# Fitting a minibinder to a bacterial CBS domain

This site asks a small helical protein to cover exposed aromatic and aliphatic side chains interspersed with charged and polar groups. Burying the first kind can pay, while stripping water from the second is costly unless new partners are supplied. The target is a bacterial CBS domain-containing protein, and the binder has 63 residues. All structures and binding outcomes here are a model's predictions, not measurements.

Target sequence: MLVEKVMRTNVTTIKPYATLKEALQLMKERQLKALVVDKNSPSDAYGIITNTQILRAILAEEGDIELINVYDVYKKPAFSVSAKIDVKFAAKTMIEHNIKRVVVTDNNELKGILSLTDLTHYLMGLVE

Starting binder: SAFEELESLLSEGGKEFVADLKELEKQGASAEEIYEKQYSYNLPPEDSNRFNNWFSVYIEEKQ

Predicted complex (target, then binder):
Amino acid sequence: MLVEKVMRTNVTTIKPYATLKEALQLMKERQLKALVVDKNSPSDAYGIITNTQILRAILAEEGDIELINVYDVYKKPAFSVSAKIDVKFAAKTMIEHNIKRVVVTDNNELKGILSLTDLTHYLMGLVE
Amino acid sequence: SAFEELESLLSEGGKEFVADLKELEKQGASAEEIYEKQYSYNLPPEDSNRFNNWFSVYIEEKQ
């Protein structure tokens, strides 16, 4: 089964210069736990910002969501996988790097996002 | 030649990685063994991403 068949395609992006407040508002509005952070140029890599990273920045580091930008917090470059590989290889990448979410690309263009939760639901669907 | 293409895509530190992949294929290694070799090298995300894209073509060509 290819990654493109398991991934979520309803991906929301955000600019790296957006504030954490803007990121949280967008996550709330779209009911998302993570946003893909736009690349700055065609050769650049995508990033990921999660609600957990924002939580850490605010509570553990006592940051202000109106003053801190996405680029201060997010992971860049995000690990990515090809839309055209078998999900078992995507799972190996995610497990080996201890990551819950990866960006899915095809020819270095954003196609979706894949989470360990998505993979778990796929596996549950295989049980008879 | 597929491995020479991969070497040109990776950062300068990728030469040893690609050399190991060539040796693995010469020995008849599986696609899984080829894919997992990257974990001996702790590739930066950019190189890991490029390897993933290359690998998707590689496995199609091997059937």
């Amino acid at each position: 089964m290819l990654v493109e068949k398991v991934m979520r395609t309803n991906v929301t992006t955000i600019k790296p210069y957006a504030t954490l407040k803007e990121a949280l508002q967008l996550m709330k509005e779209r009911q998302l736990k993570a946003l893909v952070v736009d690349k700055n140029s065609p050769s650049d890599a995508y990033g990921i910002i999660t609600n957990t990273q924002i939580l850490r920045a605010i509570l553990a580091e006592e940051g202000d969501i109106e003053l801190i930008n996405v680029y201060d917090v997010y992971k860049k470059p995000a690990f990515s996988v090809s839309a055209k590989i078998d999900v078992k290889f995507a799972a190996k990448t995610m497990i080996e790097h201890n990551i819950k979410r990866v960006v899915v690309t095809d020819n270095n263009e954003l196609k979706g996002i894949l989470s360990l939760t998505d993979l778990t639901h796929y596996l549950m669907g295989l049980v008879e | 030649s597929a491995f020479e293409e991969l070497e040109s895509l990776l950062s300068e530190g990728g030469k040893e990685f690609v050399a190991d992949l060539k040796e693995l294929e010469k020995q008849g290694a599986s696609a899984e063994e080829i894919y997992e070799k990257q974990y001996s090298y702790n590739l930066p995300p950019e190189d890991s991403n490029r390897f993933n894209n290359w690998f998707s073509v590689y496995i199609e060509e091997k059937q």

Each candidate is built on the current lead, initially the starting binder, and compared with it. Edits are always in the binder, and the residues they contact belong to the target.

## Y39F/E60Y

The first candidate changes Y39 in binder helix 3 and E60 in helix 4. Neither has assignable contacts, since the starting design has no reliable placement on the target.

The pair is predicted to boost binding and becomes the current lead. F39 lies against target F89, K92 and E96, and Y60 against N107. A phenyl ring plausibly suits the aromatic and aliphatic carbons there, though neither edit can be credited alone.

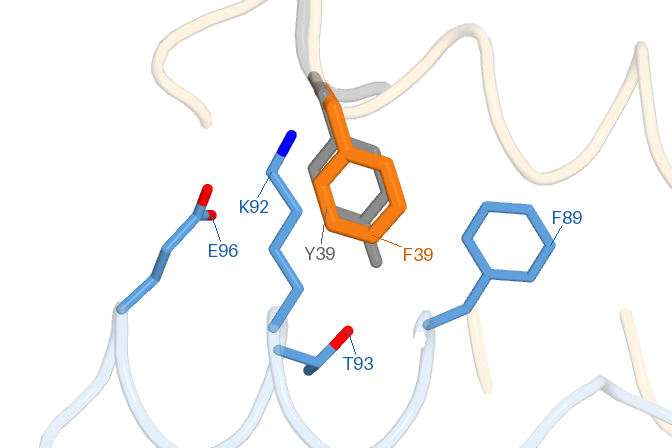
Y39F by target F89, K92, T93 and E96, with the old binder laid onto the new pose; close-ups show old side chains gray, new ones orange and target residues blue. Each close-up shows one of several predicted models, with close polar atoms joined by dashes; some don't hold up in repeat predictions, and the text doesn't count them.

## E36Q/S48P

Binder E36 rests on target F89, while S48 in helix 4 contacts F79 and hydrogen-bonds to H97.

Together these edits are predicted to be severely damaging, and no dependable pose remains. Proline may distort the helix, but the loss of charge at 36 could also contribute.

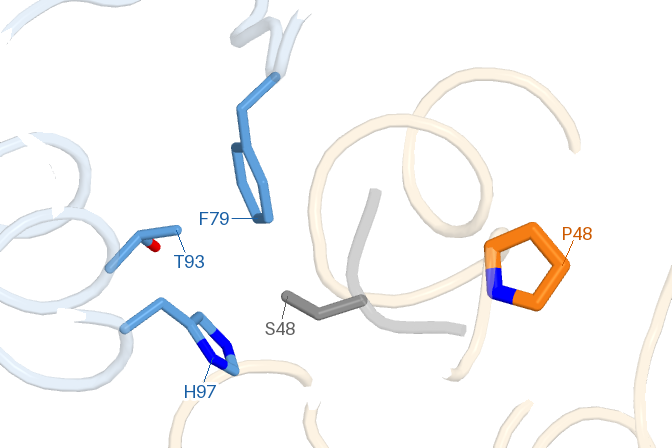
S48P laid onto the earlier pose, near target F79, T93 and H97.

## S48A

This edit removes only the hydroxyl of S48, the residue set against target F79 and hydrogen-bonded to H97.

The candidate is predicted to bind more tightly and takes over as the current lead. A48 touches both rings without the hydrogen bond. A small, nonpolar, helix-favoring residue apparently serves better here.

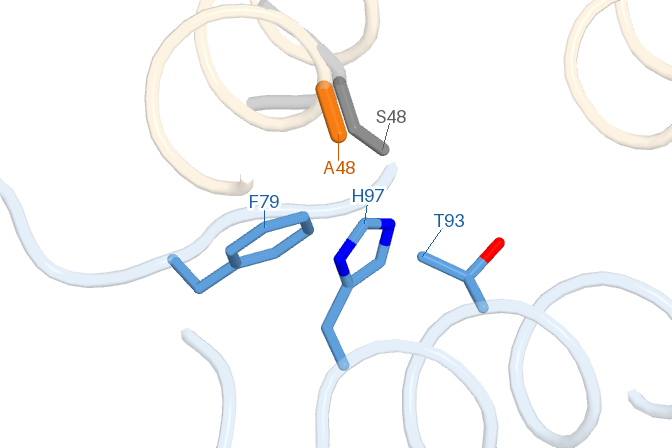
S48A with target F79, T93 and H97.

## E32A/E36Y

Both glutamates lie in binder helix 3 and lean on target F89.

Replacing them is predicted to diminish binding sharply. Y36 still meets F89, but A32 hardly reaches it. The added ring may fail to make up for the shortened neighbor, although the two effects are entangled.

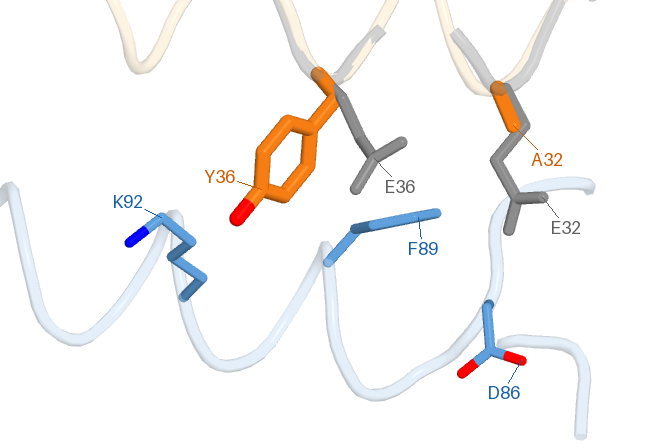
E32A/E36Y with target D86, F89 and K92.

## F39A

In the current lead, binder F39 covers target K92, T93 and E96. This edit cuts it back to a methyl group.

Binding is predicted to be far weaker, and the binder cannot be placed with confidence. The ring probably supplies buried surface that anchors helix 3.

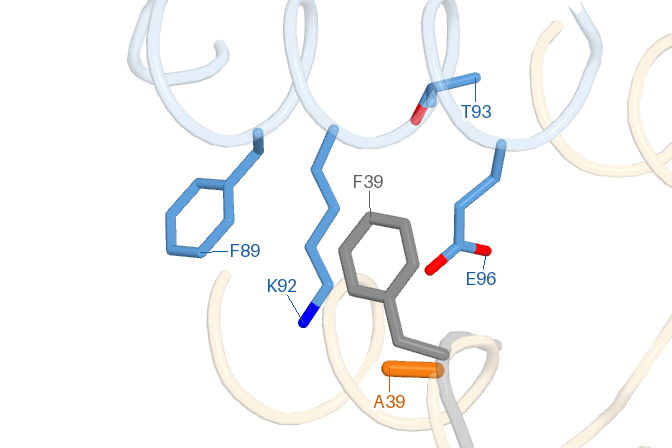
F39A laid onto the earlier pose, near target F89, K92, T93 and E96.

## N52I

Binder N52, in helix 4, only grazes target F79, S80, V81 and T93.

Isoleucine is predicted to be damaging. It settles against F79 and V81, but binder S56 loses its contact with S82 and its hydrogen bonds to T105 and N107. The branched side chain may gain local packing by displacing the next turn of the helix.

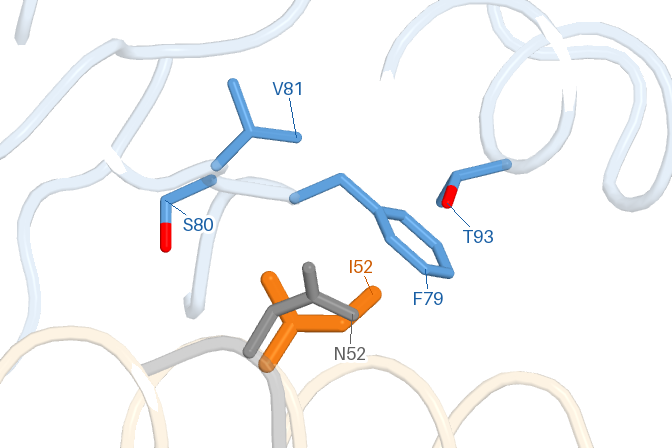
N52I with target F79, S80, V81 and T93.

## N49Q/V57A

In helix 4, N49 touches target F79 and hydrogen-bonds to the backbone of A78 and S80, while V57 rests on N107.

This candidate is predicted to bind more weakly. Q49 keeps F79 and moves its backbone bonds to P77 and A78, and A57 merely brushes N107 and N108. Either the altered bonding or the thinner packing could be responsible.

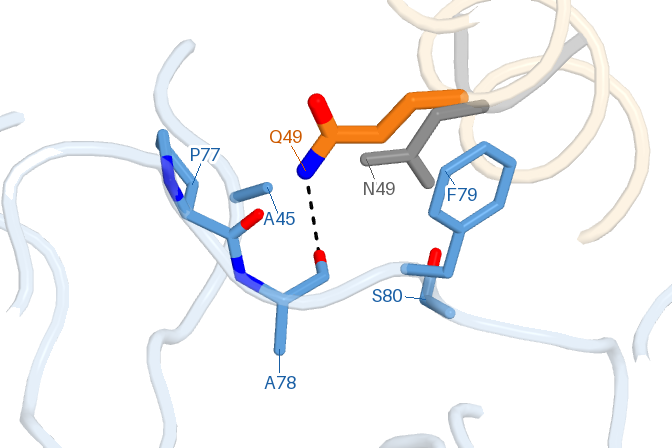
N49Q with target A45, P77, A78, F79 and S80.

## F39Q

Glutamine puts a flexible amide in place of the ring lying on target K92, T93 and E96.

The edit is predicted to diminish binding greatly. The binder adopts a different pose, with Q39 hydrogen-bonded to target S41 and the backbone of S43. As with alanine, losing the broad nonpolar face seems to release the original patch.

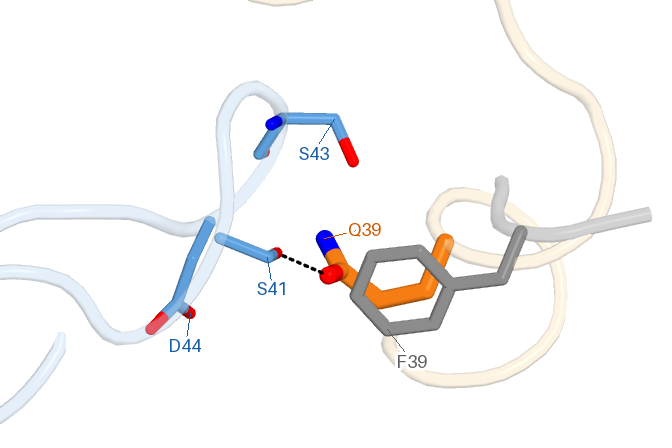
F39Q by target S41, S43 and D44, with the old binder laid onto the new pose.

## F55Q/V57Y

These helix 4 edits replace F55, which contacts target I85, and V57, which contacts N107.

The combination is predicted to be highly damaging and yields no credible pose. Lost hydrophobic cover on I85 and crowding near N107 are both possible causes.

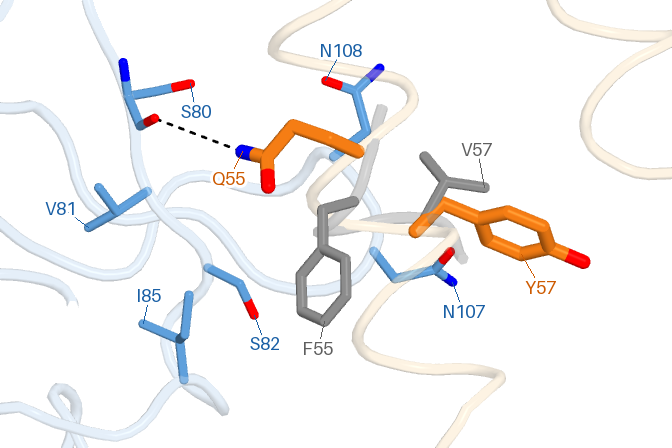
F55Q/V57Y with target S80, V81, S82, I85, N107 and N108.

## S56D

Binder S56 sits against target S82 and hydrogen-bonds to T105 and the backbone of N108. Its own backbone bonds to that of N107.

With aspartate, the binder is predicted to bind more weakly. D56 hydrogen-bonds to S82, T105 and the N107 and N108 backbone, but brings its charge close to target D106. Binder V57 and Y60 leave N107, and Y60 meets K84 as I59 loses it. Repulsion and disturbed packing probably outweigh the new bonds.

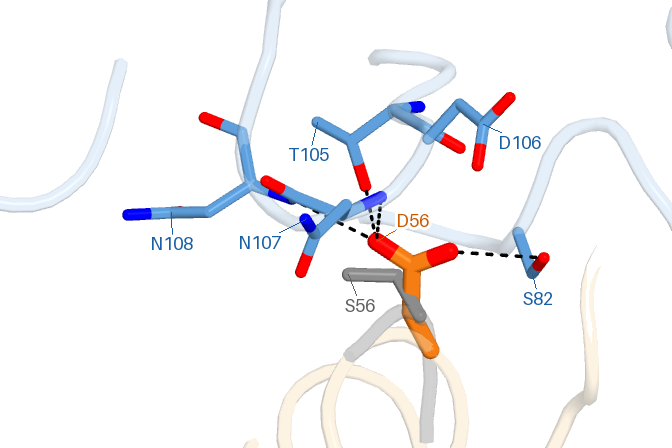
S56D with target S82, T105, D106, N107 and N108.

## P45A/N53Q

Binder P45, early in helix 4, skims target F79 and H97, and N53 hydrogen-bonds to S80.

The two edits are predicted to be advantageous, and both pass into the current lead. The new alanine remains peripheral, while Q53 bonds to N108 instead. The longer reach may help, as may a change in the helix's first turn.

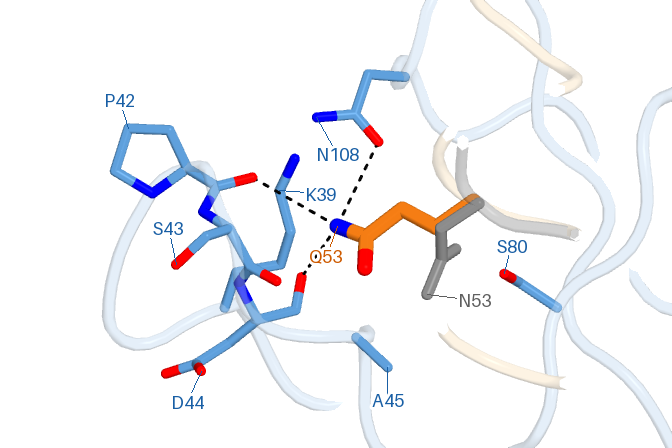
N53Q with target K39, P42, S43, D44, A45, S80 and N108.

## Q53E/Y60E

Glutamates replace Q53, hydrogen-bonded to target N108, and Y60, which lies on N107.

This pair is predicted to be tolerated, with essentially unchanged binding, so the current lead stays. The pose shifts. E53 bonds to T105 and the backbone of D106, N107 and N108, despite the nearby charge of D106, while E60 has no lasting partner. Binder E32 gains a salt bridge to K88 as E36 and F39 leave F89. Gains and losses may roughly cancel.

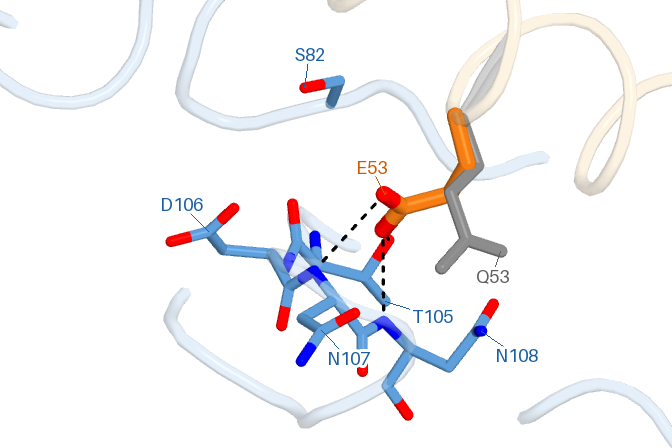
Q53E by target S82, T105, D106, N107 and N108, with the old binder laid onto the new pose.

## S56D with P45A/N53Q present

In the current lead, S56 nestles against target S82 and T105 and hydrogen-bonds to T105, N107 and N108.

Here aspartate is predicted to diminish binding heavily. D56 again forms hydrogen bonds close to target D106, while binder I59 loses K84, Y60 loses N107 and F39 trades E96 for T93. The repeat suggests that this spot suits a small, neutral side chain.

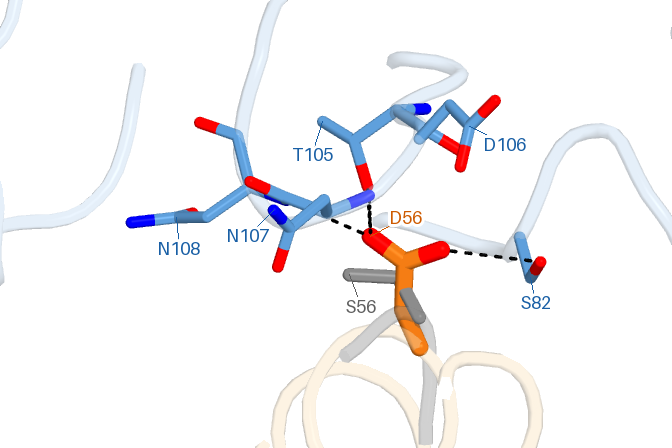
S56D with target S82, T105, D106, N107 and N108.

## F55Y

This edit adds a hydroxyl to F55, whose ring sits on target S82 and I85.

Much weaker binding is predicted, with no trustworthy pose. There may be neither room nor a polar partner for the hydroxyl.

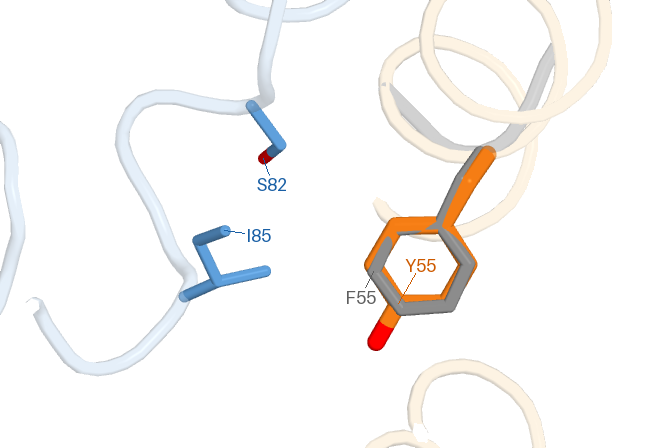
F55Y laid onto the earlier pose, near target S82 and I85.

## A45G/Q63E

Binder A45 lightly touches target F79 and H97, and the terminal Q63 just reaches K84.

The edits are predicted to be very damaging. G45 grazes P77, E63 has no stable contact, and the pose slides, taking binder Y35 off I85 and E36 and F39 off F89, while E32 pairs with K88. The slight original contacts do not explain so large a loss, though glycine may loosen helix 4.

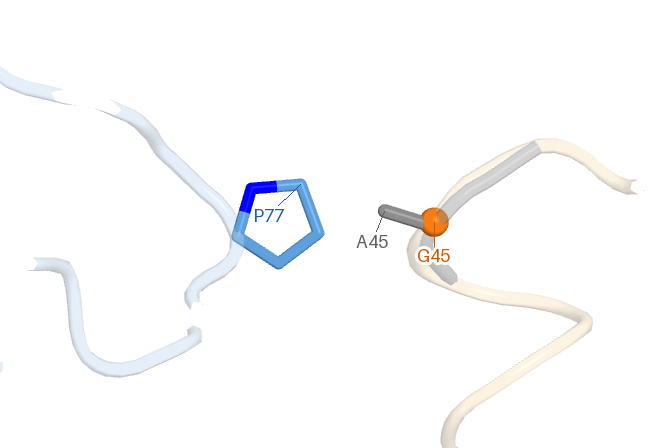
A45G by target P77, with the old binder laid onto the new pose.

## A48E

A long, charged side chain replaces the methyl group that meets target F79 and H97.

The candidate is predicted to bind far more weakly and finds no convincing placement. The space that accepts serine and favors alanine is probably too tight and too nonpolar for glutamate.

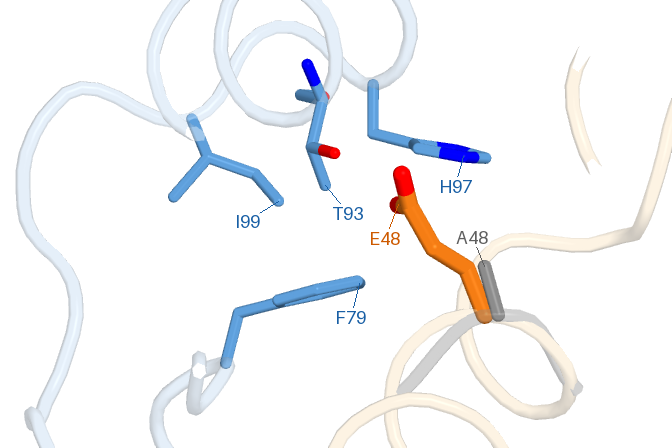
A48E laid onto the earlier pose, near target F79, T93, H97 and I99.

## N49V

Binder N49 contacts target F79 and hydrogen-bonds to the backbone of A78 and S80, bonds that a valine side chain cannot make.

Valine is predicted to boost binding and joins the current lead. V49 lies against P77 and F79, while binder F39 gains T93 and Q53 gains target A45. Nonpolar contact with the two rings appears to be worth more than the amide's bonds.

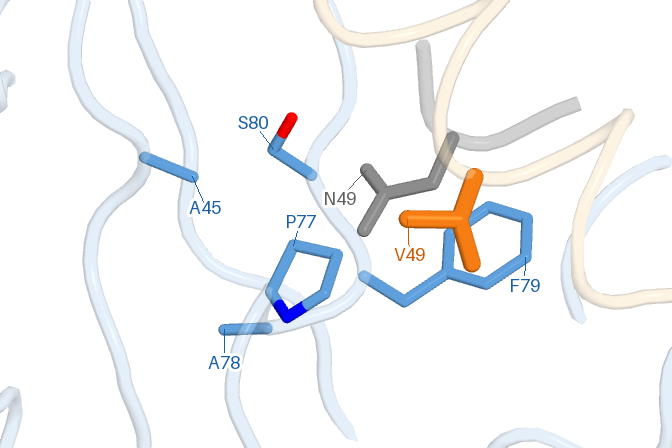
N49V with target A45, P77, A78, F79 and S80.

## F55E

Glutamate replaces the phenyl ring covering target S82 and I85.

The edit is predicted to be severely damaging, leaving the pose unresolved. Like glutamine and tyrosine, it introduces a polar group where the target seems to prefer hydrocarbon.

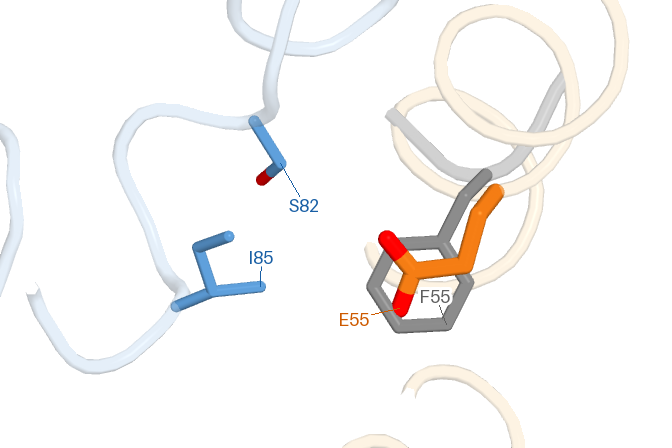
F55E laid onto the earlier pose, near target S82 and I85.

## E32S

This edit shortens E32, which rests on target F89, and removes its charge.

Binding is predicted to fall steeply, and no reliable pose emerges. In line with the earlier candidate carrying E32A, the position may need length to reach F89, though charge or helix stability could also matter.

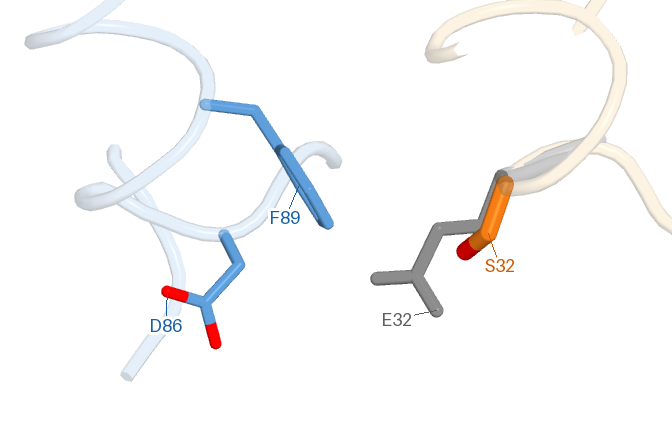
E32S laid onto the earlier pose, near target D86 and F89.

## The resulting design

The best design overall carries Y39F/P45A/S48A/N49V/N53Q/E60Y. It has a confidently modelled interface and is predicted to bind far more tightly than the starting binder.

Final binder: SAFEELESLLSEGGKEFVADLKELEKQGASAEEIYEKQFSYNLPAEDAVRFNQWFSVYIYEKQ

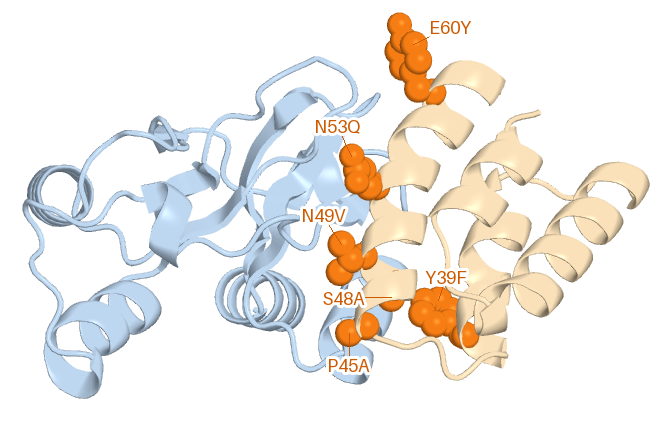
The whole final complex, with the target pale blue, the binder pale orange and side chains that differ from the start as orange spheres.

## What this target wants

The predictions favor two helices with closely fitted nonpolar contacts. On binder helix 3, E32, Y35, E36 and F39 surround target F89, with Y35 also touching I85 and hydrogen-bonding to T93. Position 39 favors phenylalanine, spanning K92, T93 and E96, and position 32 favors glutamate over a short side chain.

On helix 4, they favor alanine at 48 against target F79 and H97, valine at 49 against P77 and F79, and phenylalanine at 55 on S82 and I85. Asparagine at 52 and serine at 56 appear to preserve the hydrogen bonds around T105, N107 and N108. Binder Q53, V57, I59 and Y60 extend the interface to N108, N107 and K84, but their individual value is not isolated.

The predictions argue against shrinking 32 or 39, polar groups at 39 or 55, glutamate at 48, isoleucine at 52 and aspartate at 56 beside target D106. Proline at 48 and glycine at 45 are suspect, though each appears only alongside another edit. On this surface, extra hydrogen bonds alone are a poor guide to predicted binding.